Biochemist: The target is a HIT domain-containing protein from Spongiibacter: MSDCIFCQIVAGQLPCHEVYRDDQLLCFMDIAPASNGHCLIIPHEHHDDIFTMSDTLLAAVNQFAGRLAPILKAHCQADGIGVHQLNGAAAGQTVFHYHMHLIPAYPGQSIQIHGRAQGDPQQLADNATALREALATGN

The starting nanobody is: QLQLVESGGGLVQAGGSLRLSCTASGSTYAMGWFRQGPGKEREFVASIWVSDGSTYYVDSVKGRFTISRDNAKNTLYLQMNSLKSEDTAVYYCAAVGFDDGGLKLHWGKGTRVTVSS

Backbone model:
Amino acid sequence: MSDCIFCQIVAGQLPCHEVYRDDQLLCFMDIAPASNGHCLIIPHEHHDDIFTMSDTLLAAVNQFAGRLAPILKAHCQADGIGVHQLNGAAAGQTVFHYHMHLIPAYPGQSIQIHGRAQGDPQQLADNATALREALATGN
Amino acid sequence: QLQLVESGGGLVQAGGSLRLSCTASGSTYAMGWFRQGPGKEREFVASIWVSDGSTYYVDSVKGRFTISRDNAKNTLYLQMNSLKSEDTAVYYCAAVGFDDGGLKLHWGKGTRVTVSS
Repeated sequence: MSDCIFCQIVAGQLPCHEVYRDDQLLCFMDIAPASNGHCLIIPHEHHDDIFTMSDTLLAAVNQFAGRLAPILKAHCQADGIGVHQLNGAAAGQTVFHYHMHLIPAYPGQSIQIHGRAQGDPQQLADNATALREALATGN
Repeated sequence: QLQLVESGGGLVQAGGSLRLSCTASGSTYAMGWFRQGPGKEREFVASIWVSDGSTYYVDSVKGRFTISRDNAKNTLYLQMNSLKSEDTAVYYCAAVGFDDGGLKLHWGKGTRVTVSS
């Protein structure tokens, strides 16, 4: 557990640009975004990947994704939202704590899950604030 | 690979003070201190967000320890005041950074702090 970066973030031991938190889930900005507004949804419980996630926890992740996606699309003026997850090293997973990506998409732009550059810290903070505020008002 | 080199450990009497340092060889997103006491698991002490300087502490050190960072020197500090015997541990610097394998949590080799009564 001490070597899992997402567990440390859930525990408040490492910081993140938080968008949403409840008793099951944490949502925060990816610090190396594939596009502006790229965020991650993770459970508080540590599961390496989808193969040990409960039906209830998978449902919670997907229900929150459905709530966030239209807000994210509007905030980023995106044409769509890519919903991605990679489960297992063979599929390209690099952080072994289950997570779902929400990535704003635009015509003619491919989504690159790996090899991404570090995001601008101020833009990441501004995005997190805007999305957090929008989620609160759109209850 | 990101390298973290700690210094500043030593022997100090209870009630005393000590300042730990950790120099990072490359860019980091967050840095922190963890400690491992005799026969115990490694535990979180304090962390700092590099972009805005936000700090976080375990309850047992609040008001006694201060984490800070010198951006120009790429150096993390832990000022430890009002030291107690239960603060005796090997203190590890930790950092979140990118290397060839992606985003990782990196660890220093540790510096020993002994608080005598």

Every structure and binding outcome here comes from a predictive model, not from measurement.

What do the binder edits Y56G, F98N and L105V do?

Structural biologist: Y56 rests on target P15, F98 on target A32, and L105 grazes target D3, Q8 and L14. By the model, the variant is less likely to bind than the start. It has no reliable pose, perhaps because all three edits remove nonpolar surface.

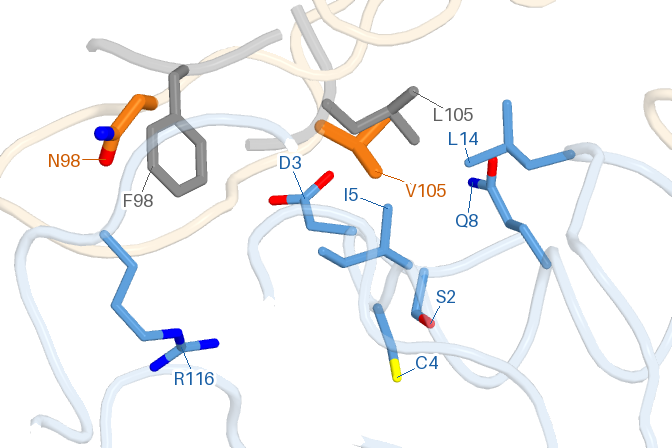
Binder edits L105V and F98N near target I5, L14 and R116, with old side chains gray, new ones orange and target residues blue. In every panel, a dashed line is a polar contact in that particular model; only those that persist from model to model count as bonds in the text.

Biochemist: What about Y29F, S47K and Y56P?

Structural biologist: Y29 touches target I31 and Q118, S47 hydrogen-bonds to the backbone of target Q13, and Y56 meets target P15. Predicted binding becomes far less likely, with no dependable placement. Lysine may not fit serine's space, and proline could distort the binder's strand.

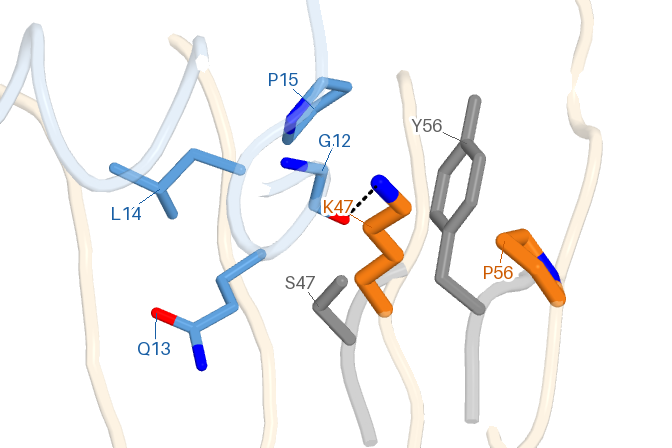
Binder edits S47K and Y56P beside target Q13 and P15.

Biochemist: And S51M, V96L and L105V?

Structural biologist: S51 sits against target P121, V96 against target I5 and L14, and L105 brushes target D3, Q8 and L14. The model finds this variant far less likely to bind and cannot place it confidently. Larger residues at 51 and 96 may crowd the interface.

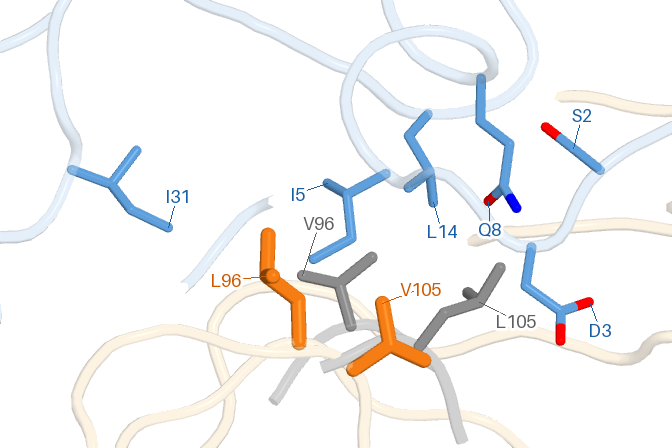
Binder edits V96L and L105V near target I5, L14 and I31.

Biochemist: How do Y29R, S47R and L105W fare?

Structural biologist: Y29 contacts target I31 and Q118, S47 bonds to target Q13, and L105 skims target D3, Q8 and L14. Binding is far less likely, by the model, so the start remains the running best. No clear pose emerges, but arginine plausibly replaces neither ring packing nor serine's short-reach hydrogen bond.

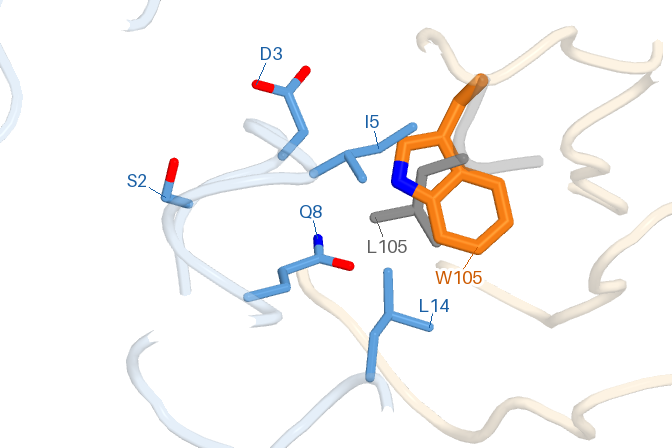
Binder edit L105W beside target D3, Q8 and L14.

Biochemist: What happens with W49R, F98Y and K104R?

Structural biologist: W49 lies across target P15, C16 and H17, F98 touches target A32, and K104 has no stable partner. This variant is more likely to bind, by the model, and becomes the running best. R49 keeps target P15 and hydrogen-bonds to the backbone of target C16. Y98 keeps target A32 and adds packing and a hydrogen bond with target R116, while R104 stays unengaged. The new bonds may explain the gain, though no edit is isolated.

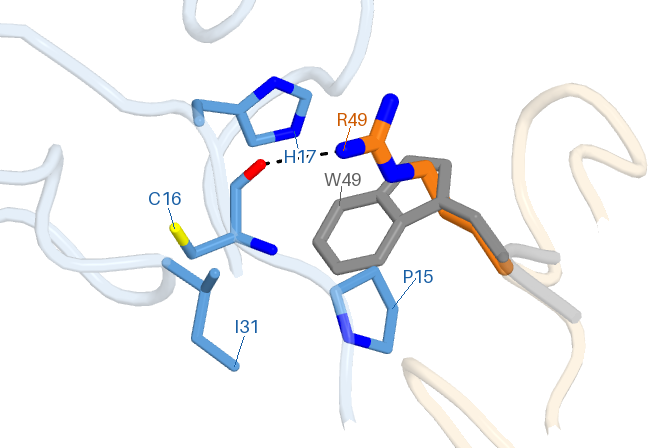
Binder edit W49R beside target P15, C16 and H17.

Biochemist: From there, what of Y29V, R49I and G101S?

Structural biologist: Y29 leans on target I31, R49 engages target P15 and C16, and G101 grazes target T94. The model rates binding far less likely and gives no trustworthy pose. Valine lacks the ring's reach, and isoleucine's side chain cannot hydrogen-bond; either could matter.

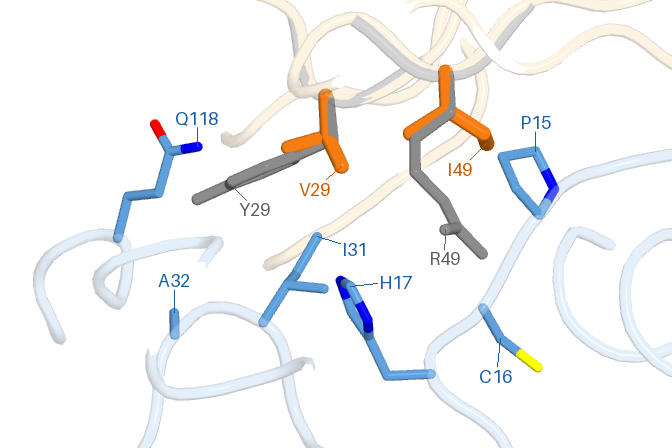
Binder edits Y29V and R49I, overlaid on the earlier design's pose, near target P15, C16 and I31.

Biochemist: And R49M, D99S and L103I?

Structural biologist: R49 holds target P15 and C16, D99 has no consistent contact, and L103 nestles against target I5, F6 and I31. Binding is about as likely, by the model, so the running best stands. M49 covers target P15, C16 and H17, I103 keeps leucine's partners, and S99 remains free. Methionine's packing may offset the lost hydrogen bond.

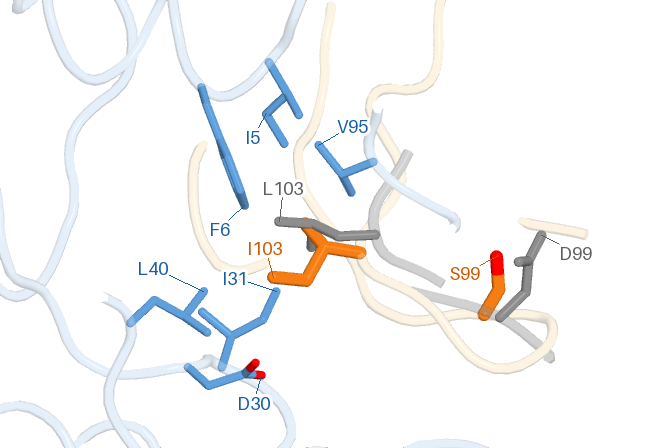
Binder edits L103I and D99S near target I5, F6 and I31.

Biochemist: What do Y29N, R49E and Y98E give?

Structural biologist: Y29 meets target I31, R49 target P15 and C16, and Y98 target A32 and R116. They give a variant predicted far less likely to bind, without a settled pose. Probably the two rings are missed, and glutamate cannot donate arginine's hydrogen bond.

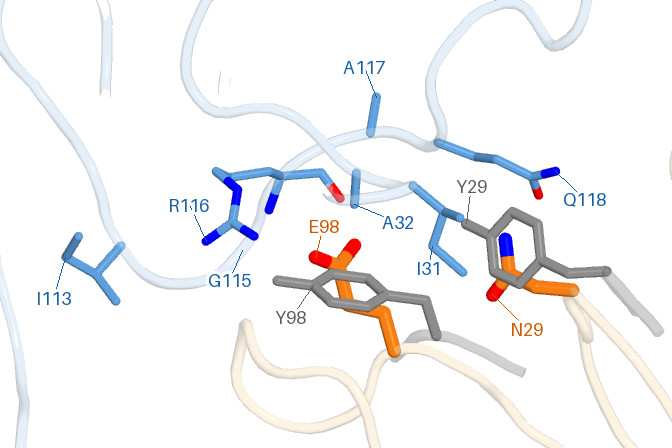
Binder edits Y29N and Y98E near target I31, A32 and R116.

Biochemist: How about S54T, G102A and L103P?

Structural biologist: S54 lacks a steady partner, G102 brushes target T94, and L103 contacts target I5, F6 and I31. The modelled likelihood of binding is essentially unchanged, and the edits are dropped. T54 and A102 behave like their predecessors, while P103 retains only target I5. The contacts don't explain why that loss is tolerated.

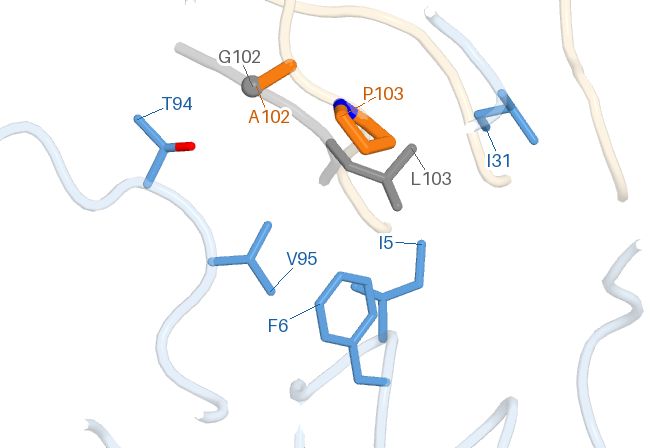
Binder edits L103P and G102A near target I5, I31 and T94.

Biochemist: And Y29T, Y98D and G101L?

Structural biologist: Y29 rests on target I31, Y98 engages target A32 and R116, and G101 just reaches target T94. By the model, this variant is far less likely to bind, with no convincing placement. Both rings again give way to short polar groups, which probably pack poorly here.

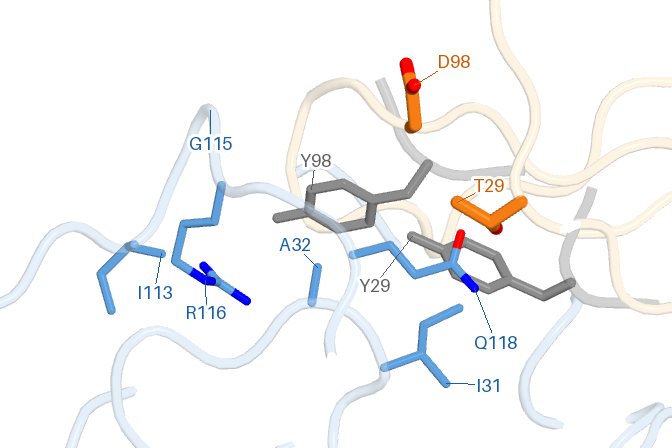
Binder edits Y29T and Y98D near target I31, A32 and R116.

Biochemist: What comes of S51W, G101T and L105S?

Structural biologist: S51 touches target P121, G101 skims target T94, and L105 now lies against target I5 and L14. Computed binding is far less likely, and the pose is unresolved. Tryptophan may be too bulky, while serine would leave a nonpolar patch uncovered.

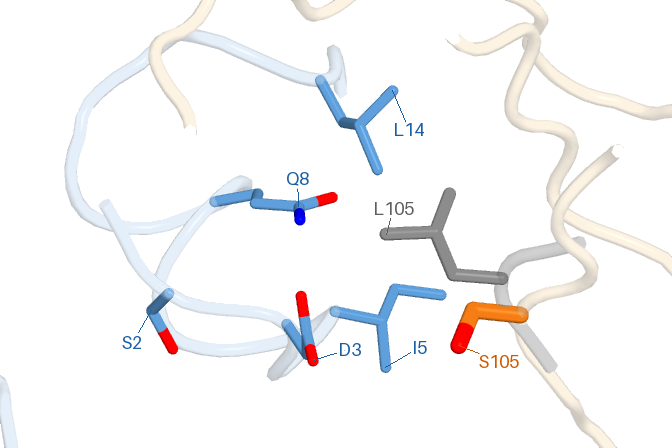
Binder edit L105S beside target D3, I5 and L14.

Biochemist: What about T28A, S54L and G101N?

Structural biologist: Neither T28 nor S54 makes lasting contact, and G101 grazes target T94. The model judges this variant more likely to bind, making it the running best. A28 and L54 remain unengaged and N101 still only grazes target T94, so the contacts don't explain the gain.

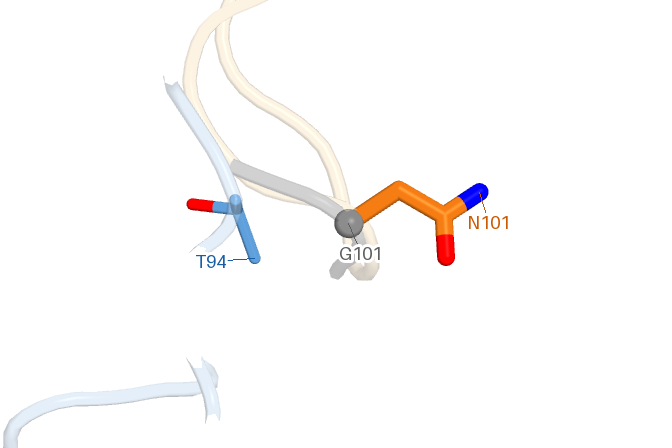
Binder edit G101N beside target T94.

Biochemist: Then A28T and N101G, both reversions, together with L103P?

Structural biologist: A28 has no steady partner, N101 brushes target T94, and L103 sits on target I5, F6 and I31. Binding becomes more likely, by the model, and this is the new running best, still carrying L54. T28 stays free, G101's backbone hydrogen-bonds to target T94, and P103 meets target I31 and A32.

Elsewhere, binder D100 gains a backbone-to-backbone hydrogen bond with target G115, binder Y98 trades packing against target R116 for target I31 and Q118, and binder V96 loses target L14. The loop seems to reseat. Since the earlier variant containing L103P brings no gain, proline's effect may depend on the surrounding sequence.

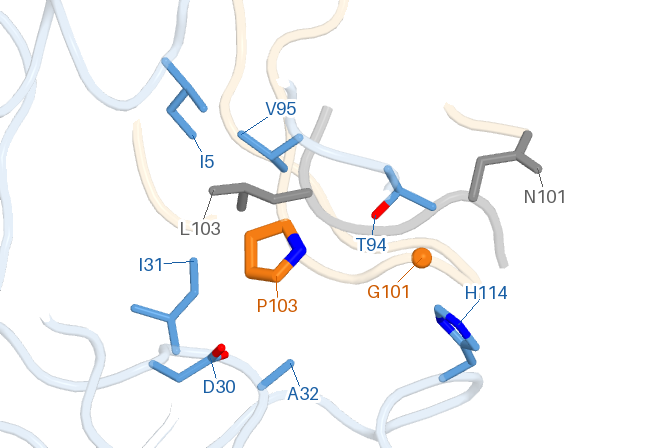
Binder edits L103P and N101G near target I31, A32 and T94.

Biochemist: How do S27F, S51T and G101N fare?

Structural biologist: S27 hydrogen-bonds to target Q118, S51 touches target P121, and G101's backbone bonds to target T94. The variant is far less likely to bind, by the model. F27 rests against target Q118 without the bond, T51 keeps its partner, and N101 keeps its bond and adds packing there. Binder V96 regains target L14, but binder Y29 loses target P15 and H17, and binder P103 loses target A32. Those losses and the missing bond may be responsible; asparagine at 101 also appears in an improved variant, so it isn't always harmful.

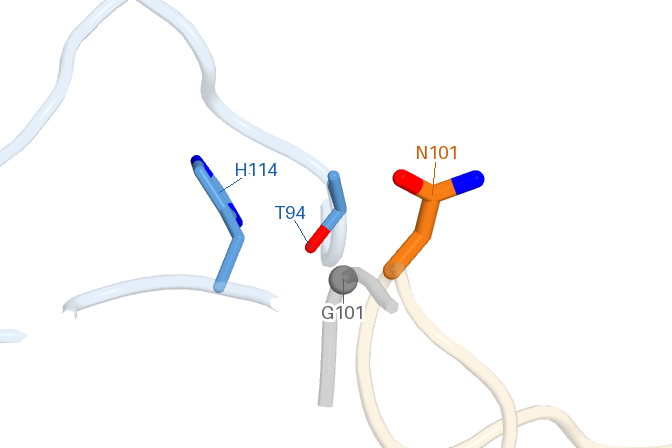
Binder edit G101N near target T94 and H114.

Biochemist: And A30F, V96F and G102Q?

Structural biologist: A30 abuts target P15, V96 target I5, and G102 has no regular contact. The prediction makes binding far less likely, with no reliable pose. Two phenyl rings probably overfill spaces suited to small side chains.

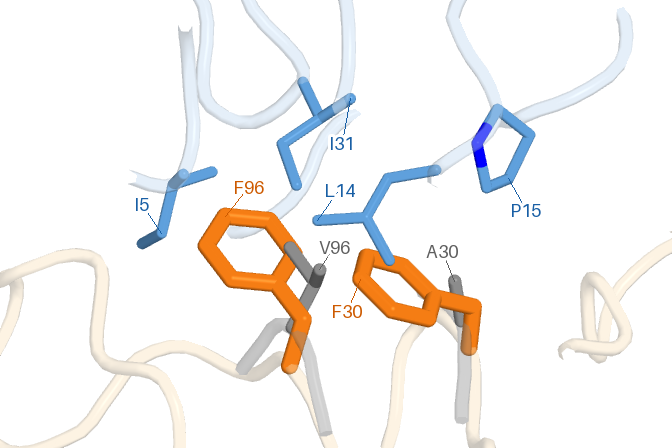
Binder edits V96F and A30F near target I5, L14 and P15.

Biochemist: Which design comes out best overall?

Structural biologist: The one carrying W49R, S54L, F98Y, L103P and K104R. By the model, it is far more likely to bind than the start, with a moderately confident interface. Its sequence is: QLQLVESGGGLVQAGGSLRLSCTASGSTYAMGWFRQGPGKEREFVASIRVSDGLTYYVDSVKGRFTISRDNAKNTLYLQMNSLKSEDTAVYYCAAVGYDDGGPRLHWGKGTRVTVSS

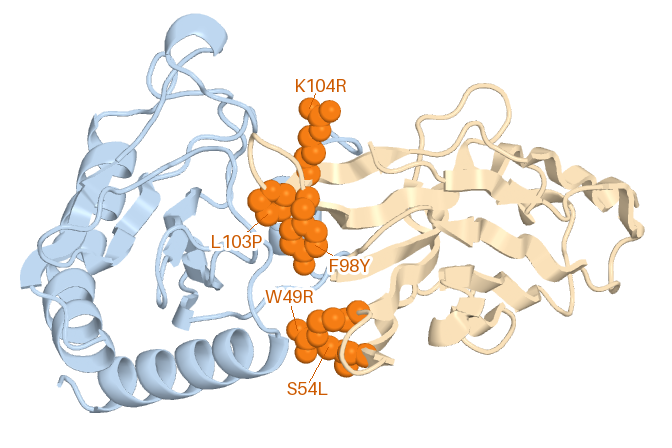
The whole final complex, target pale blue and binder pale orange, with side chains that differ from the start as orange spheres.

Biochemist: What does this target want from a binder?

Structural biologist: The predictions favor nonpolar packing ringed by hydrogen bonds, though grouped edits leave individual roles inferred. Binder Y29, A30, R49 and Y56 surround target P15; binder Y29, Y98 and P103 cover target I31; and binder V96 and L105 meet target I5. Binder S27, S47 and R49 hydrogen-bond to target Q118, Q13 and C16, respectively. The backbones of binder D100 and G101 hold target G115 and T94, and binder R42 forms a salt bridge with target D3.

On the binder, the predictions thus prefer aromatics at 29, 56 and 98, serines at 27, 47 and 51, compact nonpolar residues at 30 and 96, and leucine at 105. Position 49 accepts arginine or methionine, and 103 leucine, isoleucine or proline. They disfavor replacing the rings at 29, 56 or 98 with small or charged groups, putting long basic residues at 47, and adding bulk at 30, 51 or 96.